# Mutations in a minibinder against bacteriohemerythrin

The target was bacteriohemerythrin from Bryobacterales.

Target sequence: MAFLDWQESFSVKVPELDQQHRRLVDMINRLHDALKAGGDPHVAASILDDLVVYTRHHFSTEERFMEECGYPELEDHRRRHRAMEARVGAFRQEAGEGTIRFQLRLMNFLKEWLQKHILETDMRYSSHVAARHRQ

Starting binder sequence: SLEPRPGESPAEAFDRAMDEAEERFLREFAEQLAALEAMPGEPSLEDYRALLRRVAAKQSGSFNDGMLDLFASHEHREQERRRQ

The predicted pose of the binder on its target:
Amino acid sequence: MAFLDWQESFSVKVPELDQQHRRLVDMINRLHDALKAGGDPHVAASILDDLVVYTRHHFSTEERFMEECGYPELEDHRRRHRAMEARVGAFRQEAGEGTIRFQLRLMNFLKEWLQKHILETDMRYSSHVAARHRQ
Amino acid sequence: SLEPRPGESPAEAFDRAMDEAEERFLREFAEQLAALEAMPGEPSLEDYRALLRRVAAKQSGSFNDGMLDLFASHEHREQERRRQ
């Protein structure tokens, strides 16, 4: 059973962005599996590093799409992205601690963030961006 | 709550809500763990699962079975390590 399941309610109606959101879900699930197994801590650290890098790429794509369509709340959305990048970066700095408290904190944060960001923040741009980038 | 306070941006409200949820989780988890470990005898795996369910219930159900699995797997490994 996966830690997070993709739900159709997560779709922002933009296929490239949906695919990137699915990739983030997959990476979070891989991180959960690695932490649950309790093996080599370098495995989980590598997945978290990959997650940090991919998150920056994904946010860059979203910001480009929003800019191209003239989304009026682009700058607020950019601020939310920078805040998320900072929070994930702080977890990466702490990853060497390895305690169960850290692991629970990290996984709860990633789950809550992804679900709330997509459902509450990304959904606001959906109609603007989808109309321009429909395929 | 993700609702902004007066003078607070939506991004700041999001950060505050995440900080508050984390702090509440850590406080409640620490209290329940201390109470469990103060009892006579060694806690069972089910005792740790019950602890996490109590913490999750107080967090308005934001935790799912995956969080319980992570905690249970960790406690099982710790018990195995003590026997070795």

All structures and outcomes were computed rather than measured, with each effect judged by comparing predicted interfaces.

## 1. G66Y

G66Y, in binder helix 3, was predicted to bind worse than the start, which remained the working design. Neither was placed reliably on the target, so contacts could not explain the cost of replacing glycine with a bulky ring.

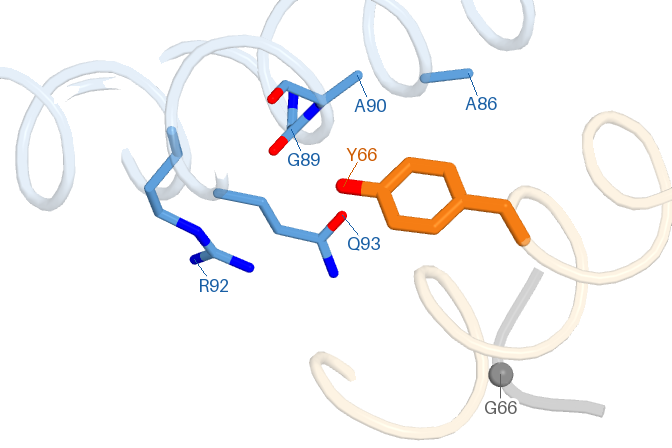
G66Y near target A86, R92 and Q93, old binder overlaid on the new pose, with the old residue gray, the new orange and target residues blue. These views use one predicted model apiece and draw its polar contacts as dashes; the discussion ignores those that don't recur across predictions.

## 2. M18D

M18D left computed binding about the same and was not kept. It put a charge in place of a hydrophobic side chain in helix 1, and the binding mode stayed uncertain.

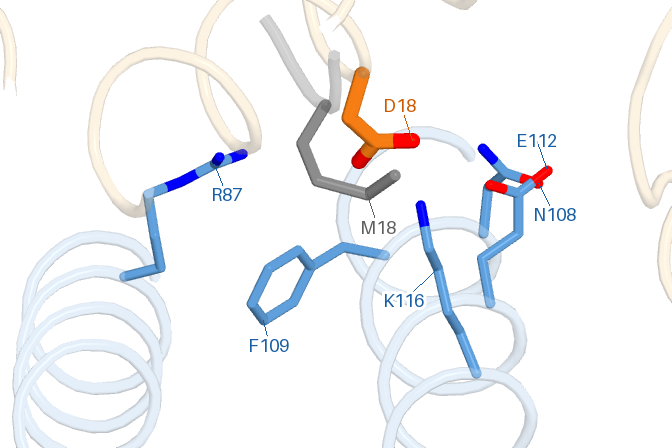
M18D with target R87, F109 and E112.

## 3. F14N+E37Q

F14N+E37Q was expected to enhance affinity greatly and became the working design. The binder now adopted a defined pose, although neither new helix 1 amide consistently touched the target. The benefit was presumably indirect and could not be assigned to either mutation alone.

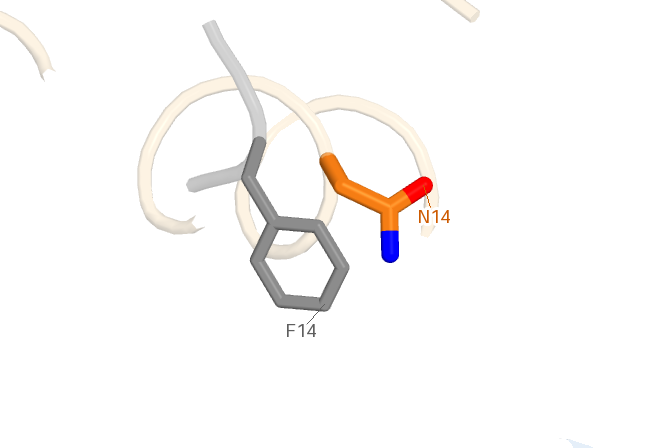
F14N, old binder overlaid on the new pose, with no target residue close enough to draw.

## 4. A30D

With A30D, the modelled interaction got stronger, and the mutation was carried forward. The helix 1 alanine had no lasting partner, whereas aspartate formed a salt bridge with target R101. The pose shifted: binder E22 and E23 released R101, binder D19 paired with target R87, and binder F29 settled against target R101 and L104. The new charge pair may have favored this arrangement.

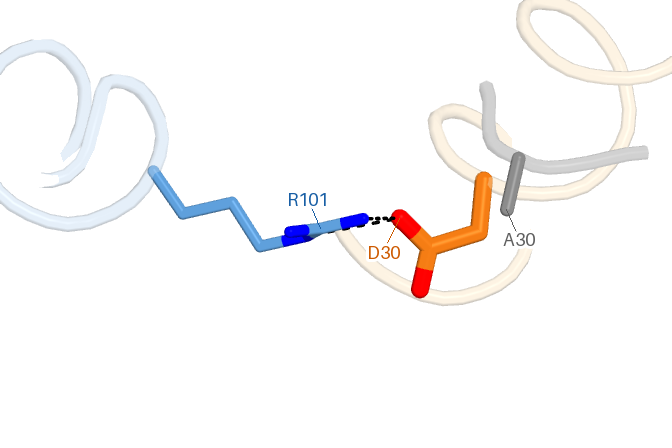
A30D with target R101, old binder overlaid on the new pose.

## 5. E75Y

E75Y sent computed binding sharply down and was discarded. In helix 3, glutamate had only grazed target I100, while tyrosine rested against it. Despite other new contacts, binder E22 lost its salt bridge to target R105, and binder F29 left target R101 and L104. These helix 1 losses probably outweighed the gains.

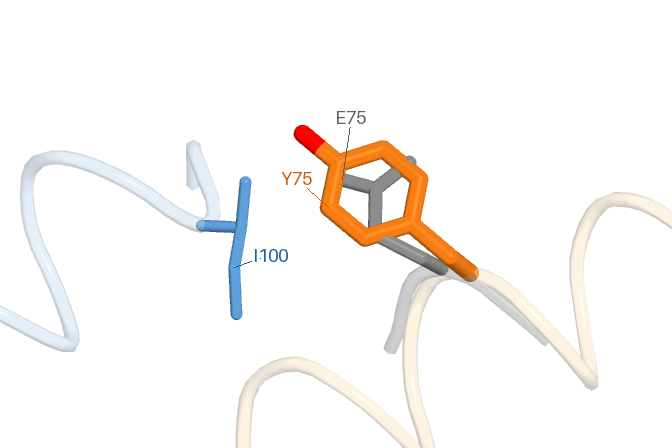
E75Y with target I100.

## 6. D15N

D15N made no appreciable difference to predicted affinity and was not adopted. Both side chains made marginal contact from helix 1 with target A83 and R87, suggesting that the charge contributed little in this pose.

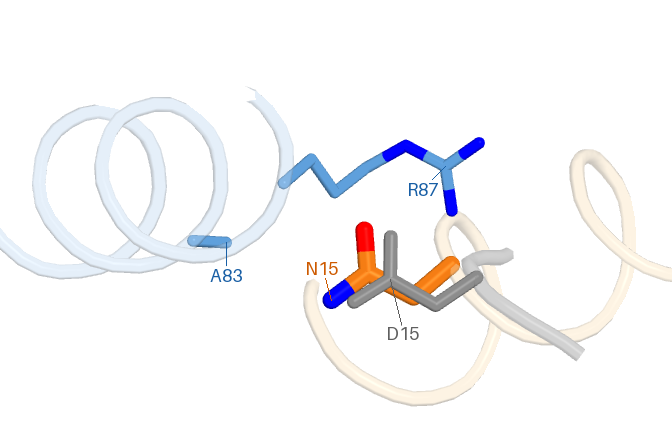
D15N with target A83 and R87.

## 7. R77E

The R77E mutant was predicted to bind far more weakly and was dropped. The helix 3 arginine had hydrogen-bonded to the backbone of target K36, and with glutamate no reliable pose remained. A carboxylate cannot donate a hydrogen bond as arginine does, which may explain the loss.

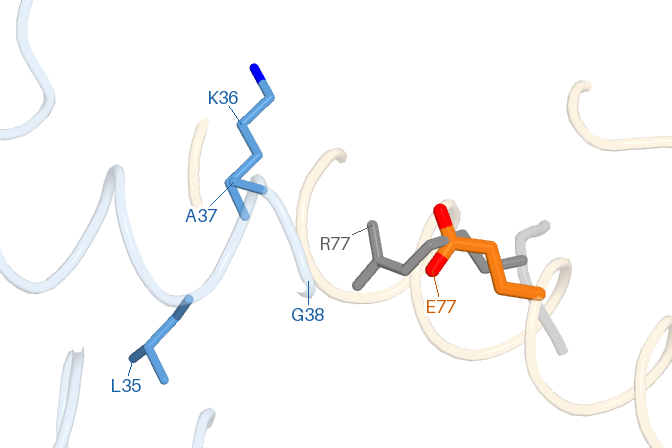
R77E with target L35, K36, A37 and G38.

## 8. L52Y

L52Y was expected to reduce affinity substantially, so leucine stayed. It had nestled against target L104 from helix 2, whereas tyrosine hardly reached that residue, and binder F29 lost target R101. The larger, more polar ring probably fitted this hydrophobic spot poorly.

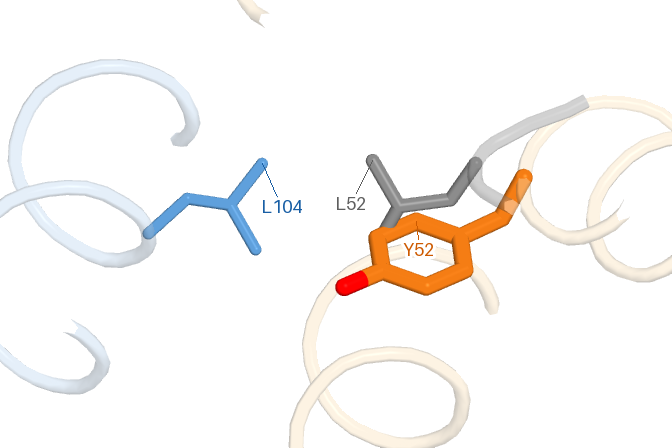
L52Y with target L104.

## 9. D15F

D15F made the modelled interaction much weaker and was rejected. Aspartate had skimmed target A83 and R87, while phenylalanine lay against both, plus target F109 and W113. Nearby binder N14 and M18 gained contacts, but binder F29 and L52 lost target L104, and F29 also lost target R101. Accommodating the ring may have pulled the binder off that patch.

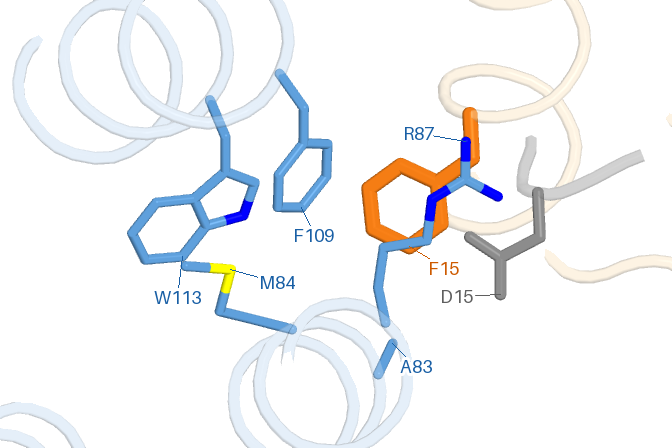
D15F with target A83, R87, F109 and W113.

## 10. L26H

For L26H, computed binding fell steeply, and the working design stood. Leucine in helix 1 had leaned on target R101 and R105, but histidine retained only R101. Binder D19, E22 and F29 each lost a contact too. Leucine probably suited the aliphatic stems of these arginines better than a polar ring did.

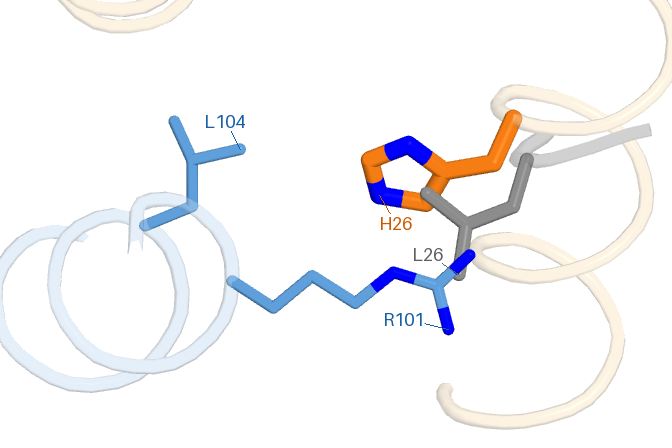
L26H with target R101 and L104, old binder overlaid on the new pose.

## 11. D15N+L51V

D15N+L51V was predicted to bind far worse and was set aside. The mutant had no dependable pose. Since D15N alone had been neutral, L51V or the combination was the likely cause, although binder L51, in helix 2, had no persistent target contact to explain this.

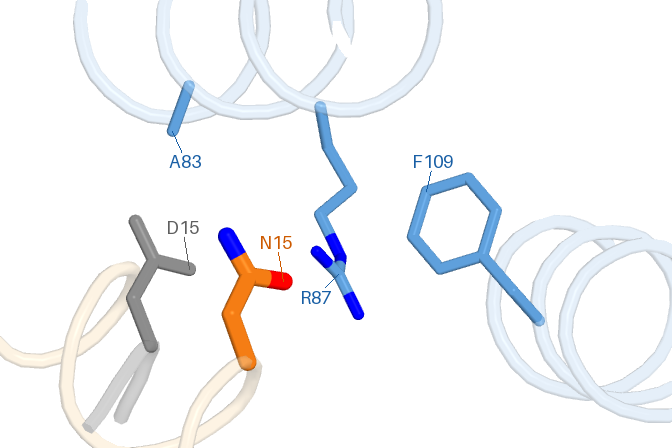
D15N with target A83, R87 and F109.

## 12. E22N+F29Q

E22N+F29Q greatly weakened the modelled interaction, and neither mutation was kept. Binder E22 had formed a salt bridge with target R105, and binder F29 had covered target R101 and L104. With two neutral amides, placement became uncertain. Loss of the charge, the ring or both could have been responsible.

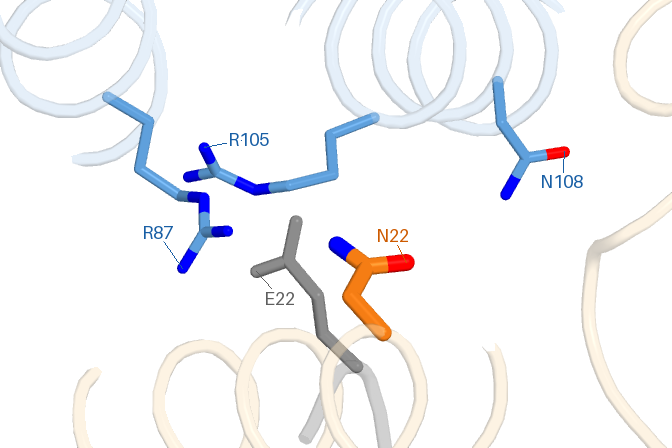
E22N with target R87, R105 and N108, mutant overlaid on the earlier pose.

## 13. R77L

R77L was expected to reduce affinity severely and was discarded. Leucine's side chain could not replace the hydrogen bond to the target K36 backbone, and the pose was again unresolved. Together with R77E, this suggested a need for arginine's reach, charge or donor groups.

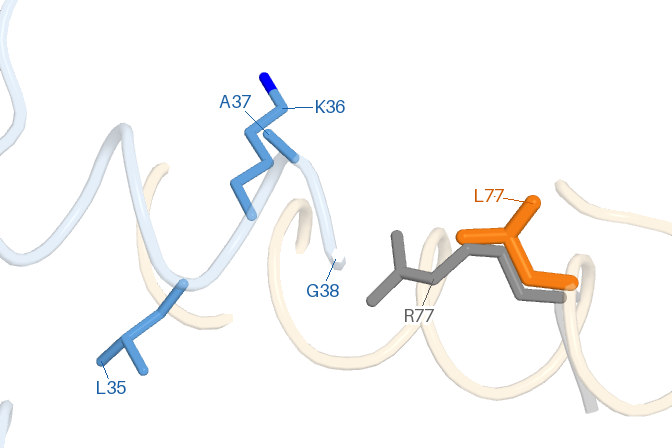
R77L with target L35, K36, A37 and G38.

## 14. E75T

With E75T, computed binding went far down, so glutamate was retained. Threonine lost the faint contact with target I100, binder D19 lost its bridge to target R87, and binder F29 left target R101 and L104. As tyrosine had also displaced F29, glutamate may have supported the pose indirectly.

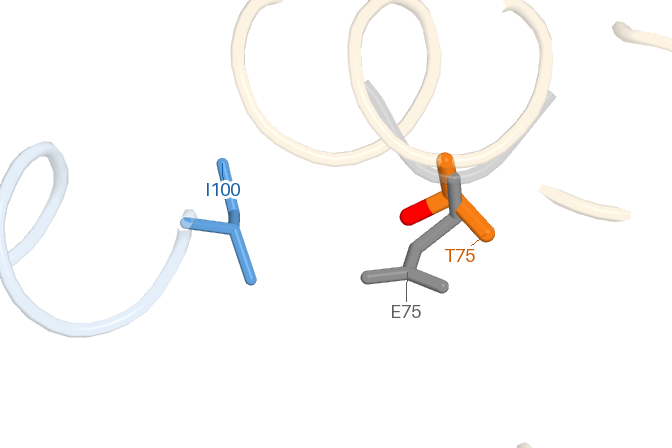
E75T with target I100.

## 15. E22Q

The E22Q mutant was predicted to bind more weakly and was not kept. Glutamine still lay against target R105 but lacked the salt bridge. Binder F29 also lost target R101, and binder F71 lost target I100. Because the two side chains are similar in size, charge was the likely difference.

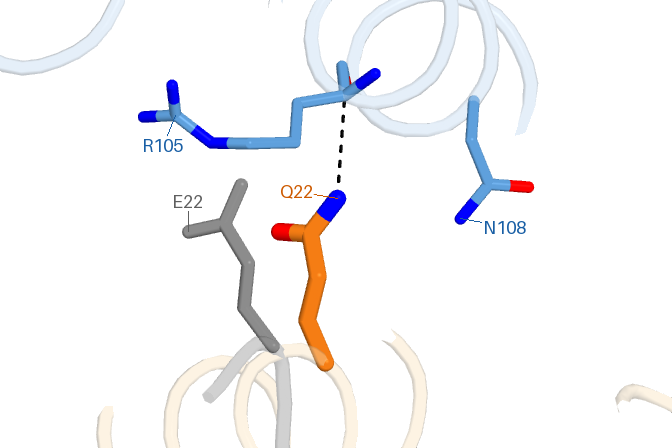
E22Q with target R105 and N108.

## 16. M18Q

After M18Q, the modelled interaction was much weaker, and methionine stayed. It had rested on target F109, whereas glutamine lay against target E112 instead. Losing the hydrophobic pairing probably cost more than a new contact between binder L70 and target H32 returned. M18D had been neutral, but before there was a defined pose to disrupt.

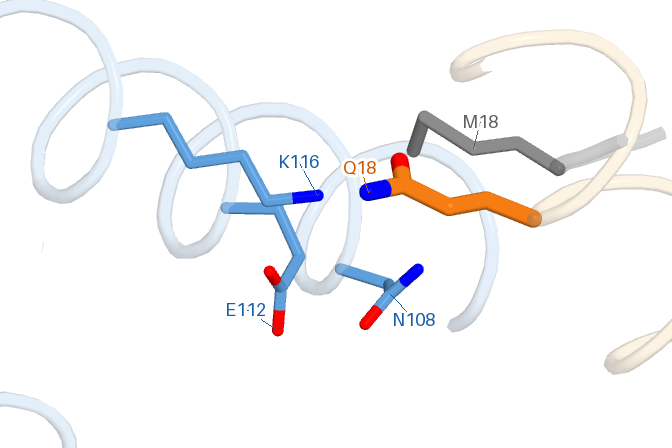
M18Q with target N108, E112 and K116, old binder overlaid on the new pose.

## 17. Q32L

Q32L was predicted to bind far more tightly and joined the working design. Neither residue at this helix 1 position held a target contact. Elsewhere, binder P10 met target D76, the binder D15 backbone hydrogen-bonded to target R87, and binder M18 reached target W113, while binder E22, L52 and M67 each lost a packing contact. Leucine may have acted indirectly, by stabilizing or repositioning the helix.

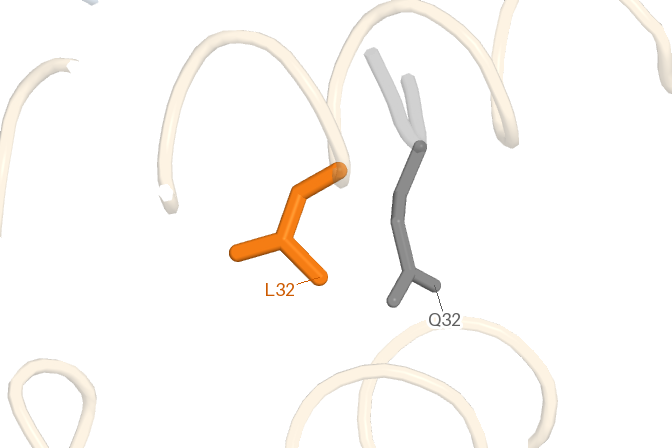
Q32L, old binder overlaid on the new pose, with no target residue close enough to draw.

## 18. F25T

F25T left predicted affinity essentially unchanged and was not adopted. The helix 1 phenylalanine had spanned target L104, R105 and N108, while threonine touched only N108, adding a hydrogen bond to it. Binder L2 and P10 gained contacts as binder D15 and L70 each lost one, so the changes apparently balanced.

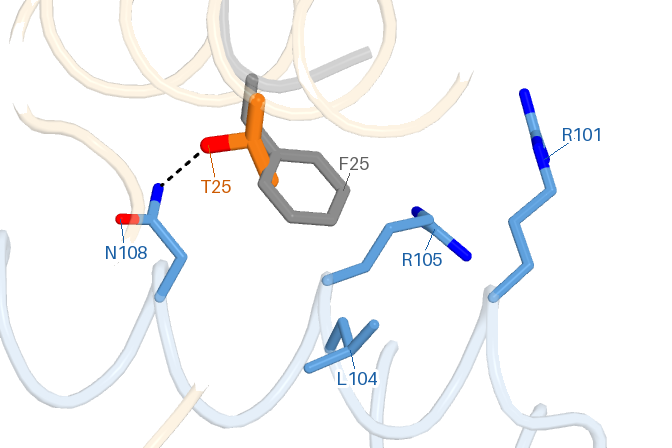
F25T with target R101, L104, R105 and N108.

## The final design and the target's preferences

The best design was the mutant from section 17, carrying F14N+A30D+Q32L+E37Q. It was predicted to bind far better than the start, with a confidently modelled interface.

Final binder sequence: SLEPRPGESPAEANDRAMDEAEERFLREFDELLAALQAMPGEPSLEDYRALLRRVAAKQSGSFNDGMLDLFASHEHREQERRRQ

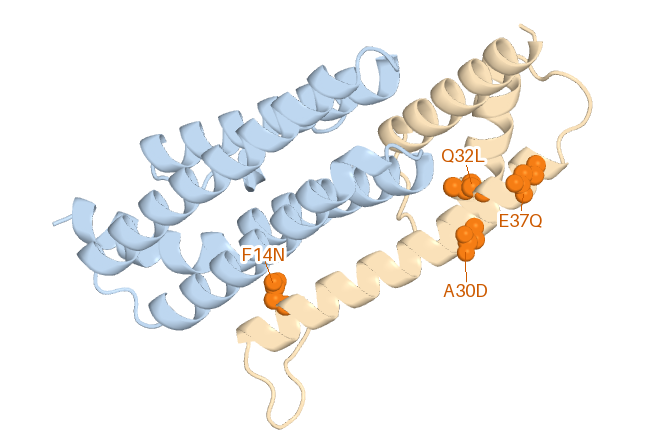
The final complex, target pale blue and binder pale orange, with side chains that differ from the start as orange spheres.

The predictions favored a helix 1 that offered acids to the target's arginines: binder D15 and D19 to target R87, and binder E22 to target R105. Binder D30 helped when introduced, although its bridge to target R101 was absent from the final contacts. Hydrophobic side chains were preferred between the acids, with binder M18 on target F109 and W113, and binder L26 and F29 across target R101, L104 and R105. Binder position 25 tolerated threonine. In helix 3, binder M67, L70 and F71 covered the patch around target I100 and L104, and arginine was favored at position 77, by the target K36 backbone.

The predictions argued against neutralizing binder E22, making M18 or L26 polar, placing bulky rings at D15 or L52, or replacing E75 or R77. Extra local contact was no guarantee of better computed binding, and the largest gains came from mutations with no lasting target contact of their own.